The target is (R)-mandelonitrile lyase from Granulicella tundricola.

Target sequence: MEIKRVGSQASGKGPADWFTGTVRIDPLFQAPDPALVAGASVTFEPGARTAWHTHPLGQTLIVTAGCGWAQREGGAVEEIHPGDVVWFSPGEKHWHGAAPTTAMTHLAIQERLDGKAVDWMEHVTDEQYRR

The starting design is a 94-residue minibinder: MKKLKKLKGKNGIYEIVDFDDMYEVYKEIFKKYGLEVKDLEDFKKVMKEFMNYFGPEGLVLVLENEEAEDEEDEYSKEIKKKLREFIKKLKKKR

Modelled complex:
Amino acid sequence: MEIKRVGSQASGKGPADWFTGTVRIDPLFQAPDPALVAGASVTFEPGARTAWHTHPLGQTLIVTAGCGWAQREGGAVEEIHPGDVVWFSPGEKHWHGAAPTTAMTHLAIQERLDGKAVDWMEHVTDEQYRR
Amino acid sequence: MKKLKKLKGKNGIYEIVDFDDMYEVYKEIFKKYGLEVKDLEDFKKVMKEFMNYFGPEGLVLVLENEEAEDEEDEYSKEIKKKLREFIKKLKKKR
């Protein structure tokens, strides 16, 4: 049994190549082999968001604070709130972030397949975001 | 020229890793594991693969693990093992 105490791990700033706006990354865990699951807590300032991306085995978000926005390719922008659980299917192109006026925090949990947990794609433009 | 920015409160420690300054640090980490990064453009390609493998949390975890200089717990060993696997796979592509 290993306990990672809150505040014992450093935070990181989401790099601009894969995020728009200000994003804080708080690592949670990287499972040892044979498990391939990992998780982080991610905090978005208002208007901040991920680039478009996919997960080979899907992704689970659990919203813990604020007001978030999420969208799959070809779908509407959906508003998400604390307590909501979001599932993105394997290969489903999507993005997520905060609403324009309210910060958002979610847990993100995904698995690696063949050495990839994610495939990062293009930034979400302001035009796409506001739709 | 700080490689890692740290903030310490009166009653605790809060660390902020600023990745805008991380090119030289990660270049040295990769070199330690046998991966030569030629220039900034090559670094961006390597970092895209890194972000695909580890996700953004890996930037913090790998850096923290390499700065600790100590590999005593199983979590730290697992992060290092994953980094070796990543480097091995990336070298096959090159």
């Amino acid at each position: 049994m290993e306990i990672k105490r809150v505040g014992s791990q450093a935070s990181g700033k989401g790099p601009a190549d894969w995020f728009t706006g200000t994003v804080r990354i708080d690592p949670l865990f990287q499972a040892p082999d044979p498990a391939l699951v990992a998780g982080a807590s991610v905090t978005f300032e208002p208007g901040a968001r991920t680039a478009w991306h996919t997960h080979p085995l899907g992704q689970t978000l659990i919203v813990t604070a604020g007001c978030g926005w999420a969208q799959r390719e070809g779908g509407a922008v959906e508003e998400i709130h604390p307590g909501d659980v979001v599932w993105f299917s394997p290969g489903e192109k999507h993005w997520h972030g905060a609403a324009p006026t309210t910060a958002m925090t979610h847990l993100a949990i995904q698995e690696r397949l063949d050495g990839k947990a994610v495939d990062w794609m293009e930034h979400v433009t302001d035009e796409q975001y506001r739709r | 020229m700080k490689k890692l920015k740290k903030l310490k409160g009166k009653n605790g420690i809060y660390e902020i890793v600023d990745f805008d300054d991380m090119y030289e640090v990660y270049k040295e980490i990769f070199k330690k594991y046998g991966l030569e990064v030629k220039d900034l453009e090559d670094f961006k390609k390597v970092m895209k693969e890194f972000m695909n493998y580890f996700g953004p949390e890996g930037l913090v975890l790998v850096l923290e693990n390499e700065e600790a200089e100590d590999e005593e717990d199983e979590y730290s060993k697992e992060i290092k093992k994953k980094l070796r696997e990543f480097i091995k796979k990336l070298k096959k592509k090159r």

The site on the target combines nonpolar residues (P15, W18, I25, P27, W120) with polar and charged ones (K13, Q30, D33, Q110, R112) across strands and loops. All structures and binding effects here are computed predictions, with no experimental measurement behind them. Residues belong to the binder unless marked as the target's.

## Variant 1

Q: V17 hydrogen-bonds to target S11 and K13 through the backbone, M51 rests against target W18 and W120, and D18 and D20 lack steady contacts. What does V17Y/D18E/D20Q/M51W do?

A: Predicted affinity falls far below the start's, and no reliable pose emerges. W51 may crowd the target's tryptophans, but no mutation is isolated.

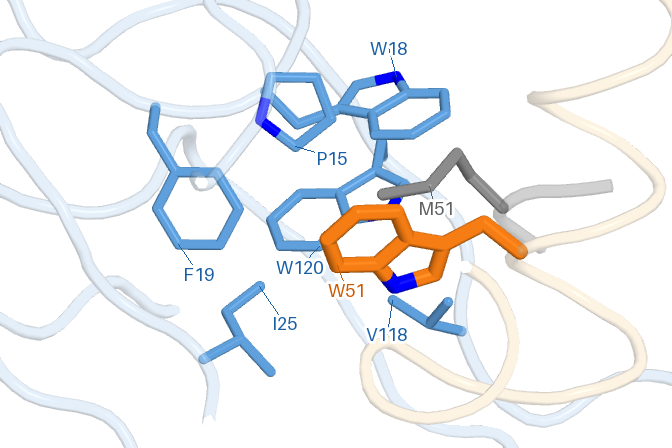
M51W is shown near target W18 and W120, with the old side chain gray, the new orange and target residues blue. Each close-up shows one of several predicted models, with close polar atoms joined by dashes; some don't hold up in repeat predictions, and the text doesn't count them.

## Variant 2

Q: E57 hydrogen-bonds to target Q110, and E64 and Y75 to the backbone of target A10 and Q30, respectively. How does E57Y/E64R/Y75R fare?

A: It is far inferior by the score and cannot be placed with confidence. Disrupting those hydrogen bonds is a possible cause.

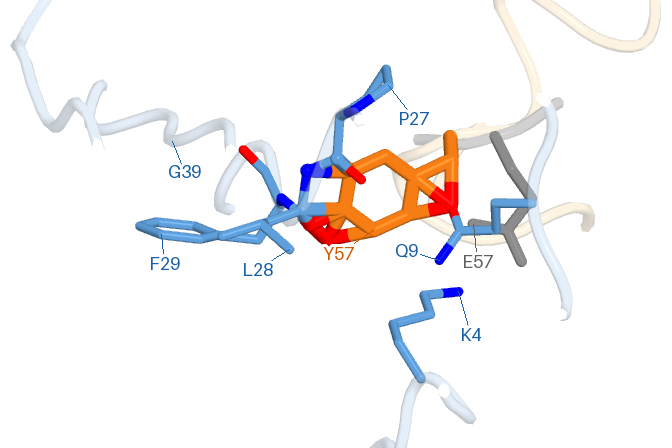
E57Y appears near target P27 and F29, with the old binder overlaid on the new pose.

## Variant 3

Q: Y53 lies against target R112 and G115. What happens when Y53F removes its hydroxyl?

A: Predicted affinity rises, making this the current lead. The ring keeps both contacts, while Y75 gains a hydrogen bond to target Q9, and K89 to the backbone of target D114. Perhaps the hydroxyl is costly to bury.

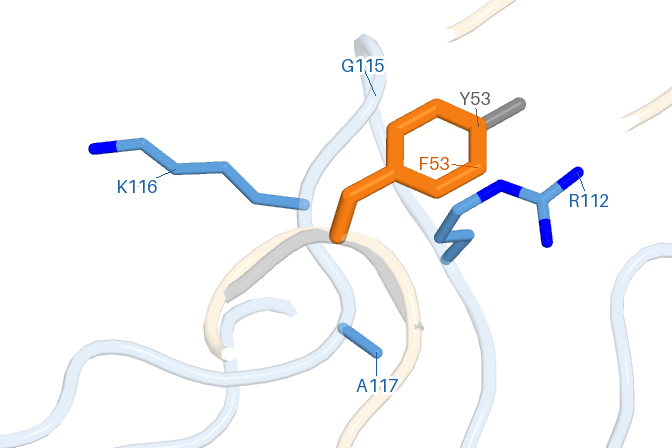
Y53F is shown beside target R112 and G115.

## Variant 4

Q: K5 has no steady partner, I16 touches target P15, and V17 now only grazes target K13, P15 and A16. What about K5E/I16L/V17G?

A: Predicted binding barely changes, so the current lead stays. L16 keeps the proline contact and G17 pairs with the backbone of target A16, but losses elsewhere may offset this.

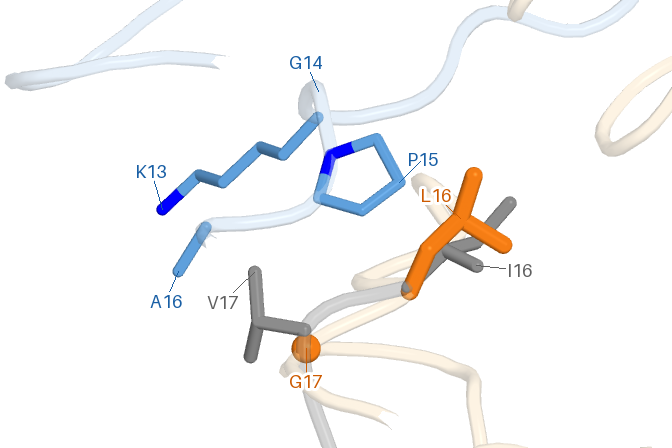
I16L/V17G lies beside target P15 and A16.

## Variant 5

Q: E15 forms a salt bridge with target K13, E64 bonds to the backbone of target A10, and Y75 bonds to target Q9 and Q30. What follows from E15Y/E64F/Y75F?

A: The variant is predicted to destabilize the complex greatly. Those polar links vanish, and M51 and P56 lose target W120. The new rings apparently cannot compensate.

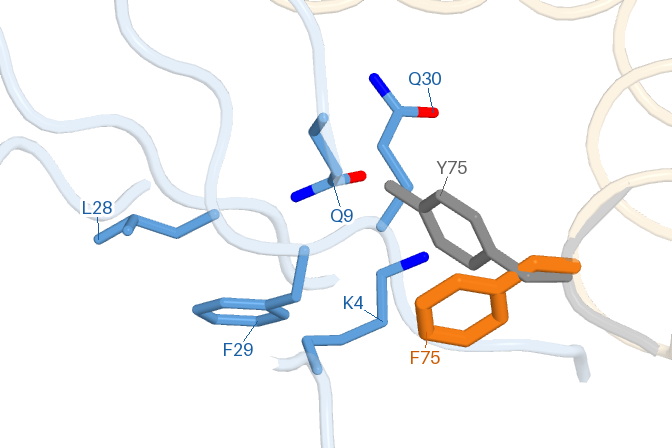
Y75F is drawn with target K4, Q9 and Q30.

## Variant 6

Q: K3 and K5 in helix 1 lack steady contacts, while I16 and V17 sit by target P15. How does K3L/K5E/I16L/V17G compare?

A: It is probably inferior by the score. L16 still meets target P15, and G17 has no lasting partner. Only K3L distinguishes it from variant 4, and L3 makes no contact that explains this.

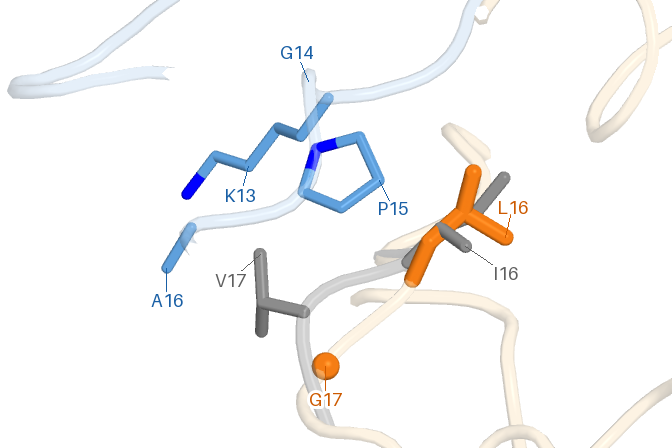
I16L/V17G appears along target K13 to A16.

## Variant 7

Q: E15 pairs with target K13, I16 touches target P15, Y75 bonds to target Q9 and Q30, and E36 has no steady contact. What does E15Y/I16F/E36K/Y75F do?

A: It is expected to hurt badly, leaving no dependable pose. E15Y/Y75F recurs from variant 5, casting suspicion on that pair without isolating it.

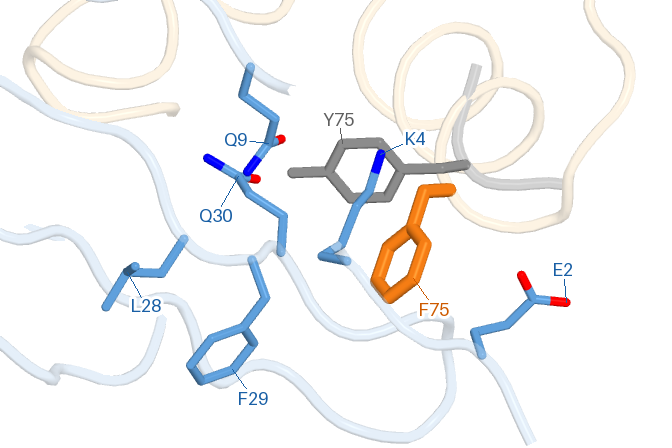
Y75F sits near target K4, Q9 and Q30.

## Variant 8

Q: E64 in helix 4 contacts target Q9 and A10. Does removing its charge with E64Q matter?

A: Predicted affinity holds about level. Q64 keeps the hydrogen bond to the backbone of target A10, suggesting that charge is dispensable here.

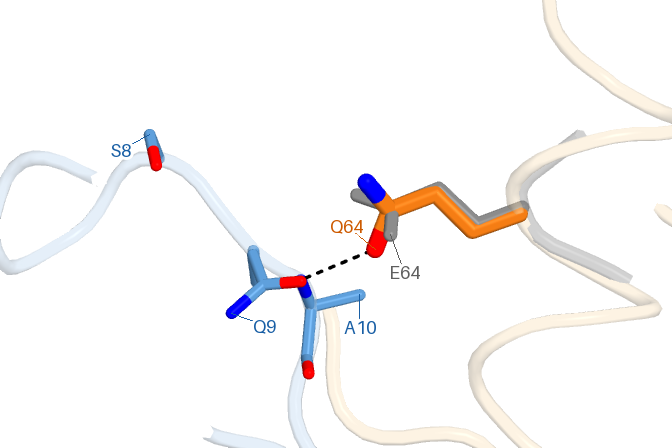
E64Q is shown with target Q9 and A10.

## Variant 9

Q: V17 only brushes target K13, P15 and A16. What does V17G do alone?

A: The result is about even by the score. G17 makes no steady contact, so the valine side chain seems to contribute little.

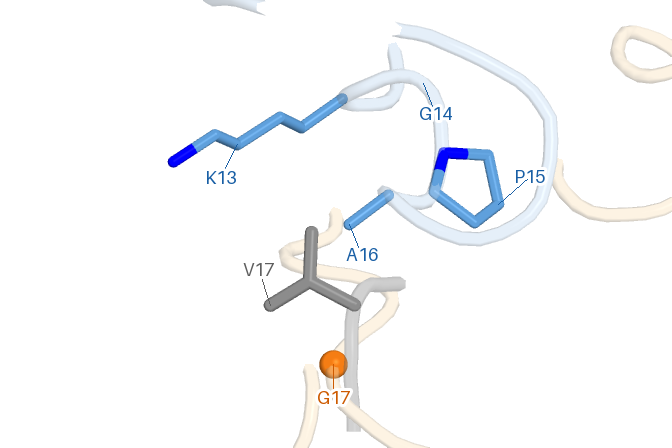
V17G appears beside target K13 to A16.

## Variant 10

Q: N52 in helix 3 pairs backbones with target A117 and V118, leans on the latter, and hydrogen-bonds to the backbone of target W120. How does N52I fare?

A: Predicted affinity falls sharply. I52 keeps the backbone pairing and touches target K116, but loses the bond to target W120. The asparagine amide is likely an anchor that a hydrocarbon cannot replace.

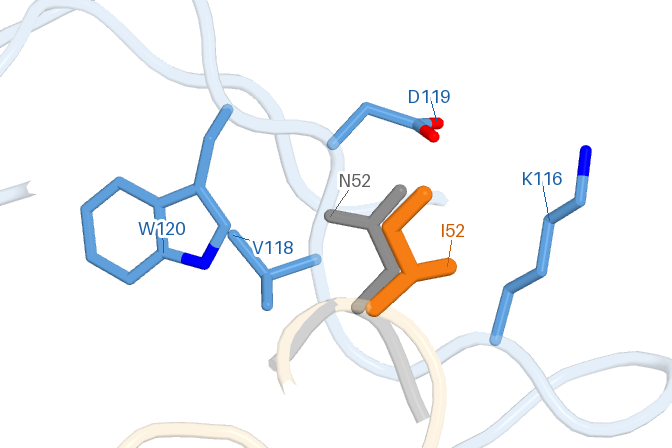
N52I is drawn with target K116, V118 and W120.

## Variant 11

Q: I13 touches target S11, I16 target P15, and F19 now target D17 and W18. What is the effect of I13K/I16Y/F19S?

A: It is predicted to impair binding. Y16 reaches target K13 and P15, but the binder's K13 and S19 disengage, and M51 and E57 lose hydrogen bonds. Reduced nonpolar packing may contribute.

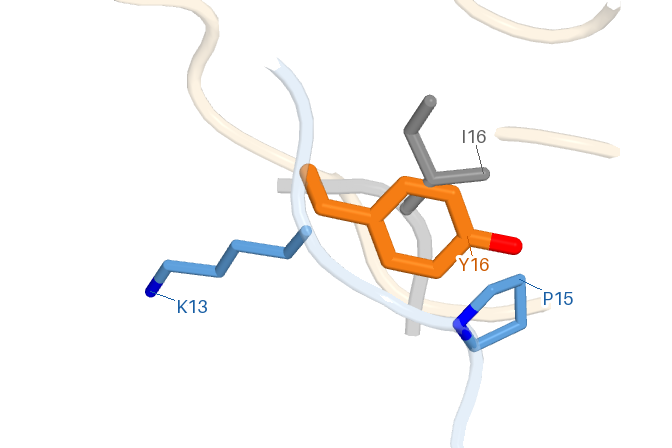
I16Y lies near target K13 and P15.

## Variant 12

Q: F19 in helix 2 rests on target D17 and W18. What about F19N?

A: Predicted binding is essentially unchanged. N19 merely grazes target K13, but G12 gains backbone bonds to target G7, A10 and S11, possibly compensating.

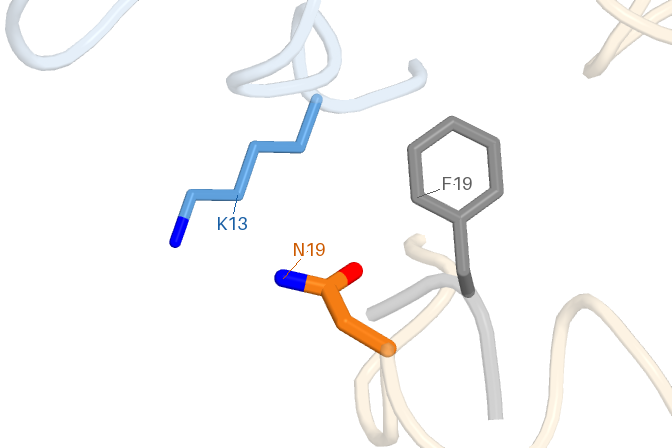
F19N appears by target K13, with the old binder overlaid on the new pose.

## Variant 13

Q: I16 and V17 sit by target P15, and F19 against target D17 and W18. How does I16L/V17G/F19L compare?

A: It is predicted to stabilize the complex and becomes the current lead. Both leucines preserve the packing, while G17 and L19 add backbone hydrogen bonds with target A16 and D17. The segment may fit better with these mutations together.

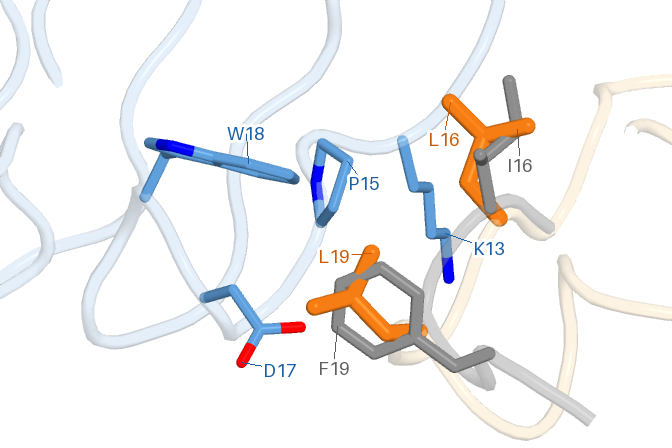
F19L and I16L are shown with target P15, D17 and W18.

## Variant 14

Q: L61 touches target P27 and Q30, K82 bonds to the backbone of target A31, and E85 grazes target R112. What does L61M/K82N/E85Y do?

A: Predicted affinity falls. M61 adds target F29, N82 bonds to target Q30 and R112 instead, and Y85 finds no partner. Hydrogen bonds lost at positions 19, 75 and 82 may outweigh the gains.

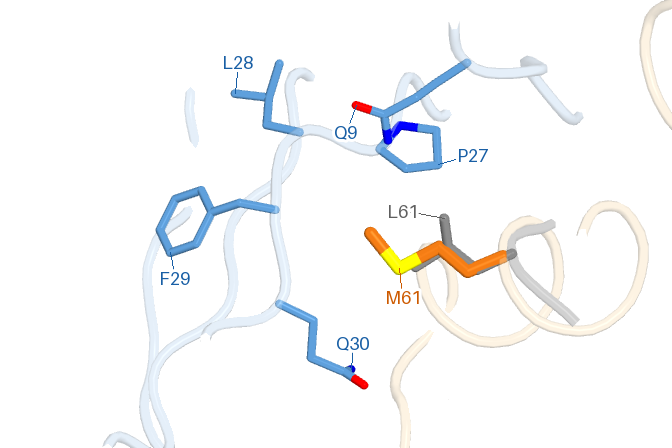
L61M sits among target P27, F29 and Q30.

## Variant 15

Q: E15 pairs with target K13, D18 brushes target D17, I79 touches target Q30, and N65 lacks steady contacts. What follows from E15N/D18N/N65A/I79T?

A: Slightly superior by the score, it becomes the current lead. The new residues hardly touch the target, but K82 gains a salt bridge with target D33, so the benefit may be indirect.

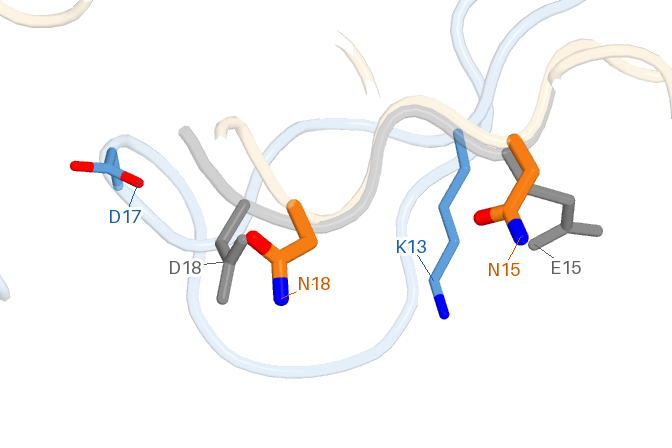
E15N/D18N is drawn with target K13 and D17.

## Variant 16

Q: F53 in helix 3 lies against target R112 and G115. How does F53N fare?

A: The mutation is expected to hurt. N53 keeps target G115 but loses target R112, suggesting that a ring against the arginine is useful.

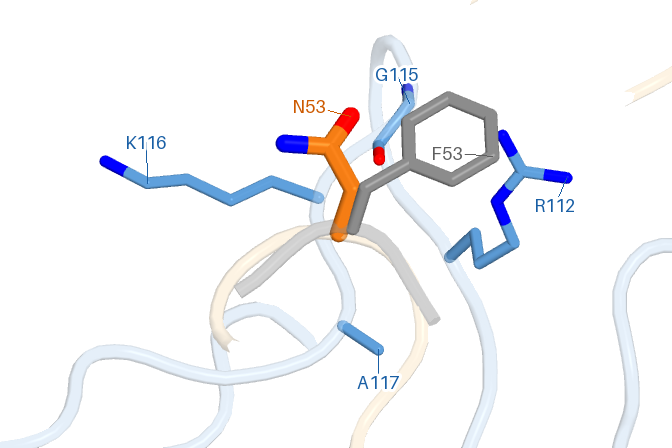
F53N appears beside target R112 and G115.

## Variant 17

Q: G17 pairs with the backbone of target A16. What does G17L change?

A: Predicted affinity scarcely moves. L17 keeps that bond and adds packing on the same alanine, so glycine appears unnecessary.

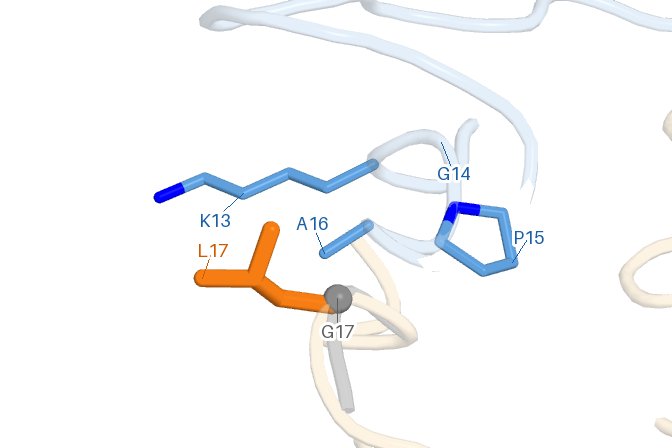
G17L is shown near target P15 and A16.

## Variant 18

Q: G17 bonds to target A16; F53 touches target R112 and G115; V60 meets target A10, S11 and P27; and Y75 rests on target E2 and K4. What about G17E/F53T/V60M/Y75D?

A: It roughly ties by the score and is not kept. E17 adds target K13, T53 bonds to the backbone of target G115, M60 reaches target I25, and D75 forms a salt bridge with target K4. These gains may balance the lost rings.

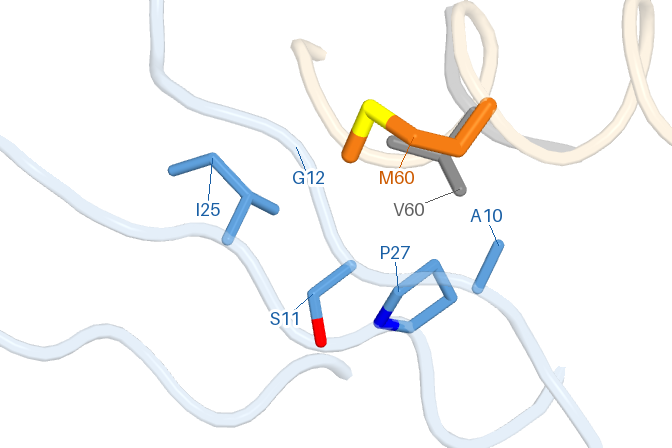
V60M lies among target G12, I25 and P27.

## The final design

Variant 15 is best overall. It carries E15N/I16L/V17G/D18N/F19L/Y53F/N65A/I79T and is far superior to the start by the score, with a confidently predicted interface.

Final sequence: MKKLKKLKGKNGIYNLGNLDDMYEVYKEIFKKYGLEVKDLEDFKKVMKEFMNFFGPEGLVLVLEAEEAEDEEDEYSKETKKKLREFIKKLKKKR

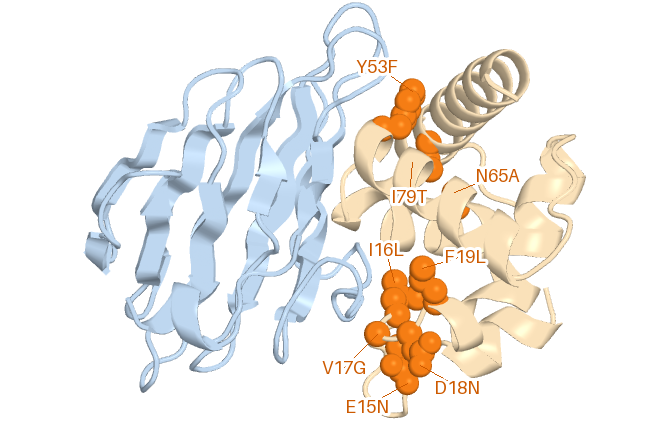
The final complex shows the target pale blue, the binder pale orange and the mutated side chains as orange spheres.

## What this target wants

The predictions favor asparagine at 52, bonded to the target backbone, and phenylalanine at 53 against target R112. The best model also places M51 on target W18 and W120, L19 on target D17 and W18, and nonpolar P56, L59, V60 and L61 across target P15, I25 and P27, though none of these is tested alone.

Around that core, the favored designs keep hydrogen-bonding side chains at 57 and 64 (where glutamine also serves) and lysines at 81 and 82 near target D33. Position 17 works through its backbone and tolerates several side chains.

The predictions argue against isoleucine at 52, asparagine at 53, and replacing several polar contact residues with bulky or nonpolar ones at once.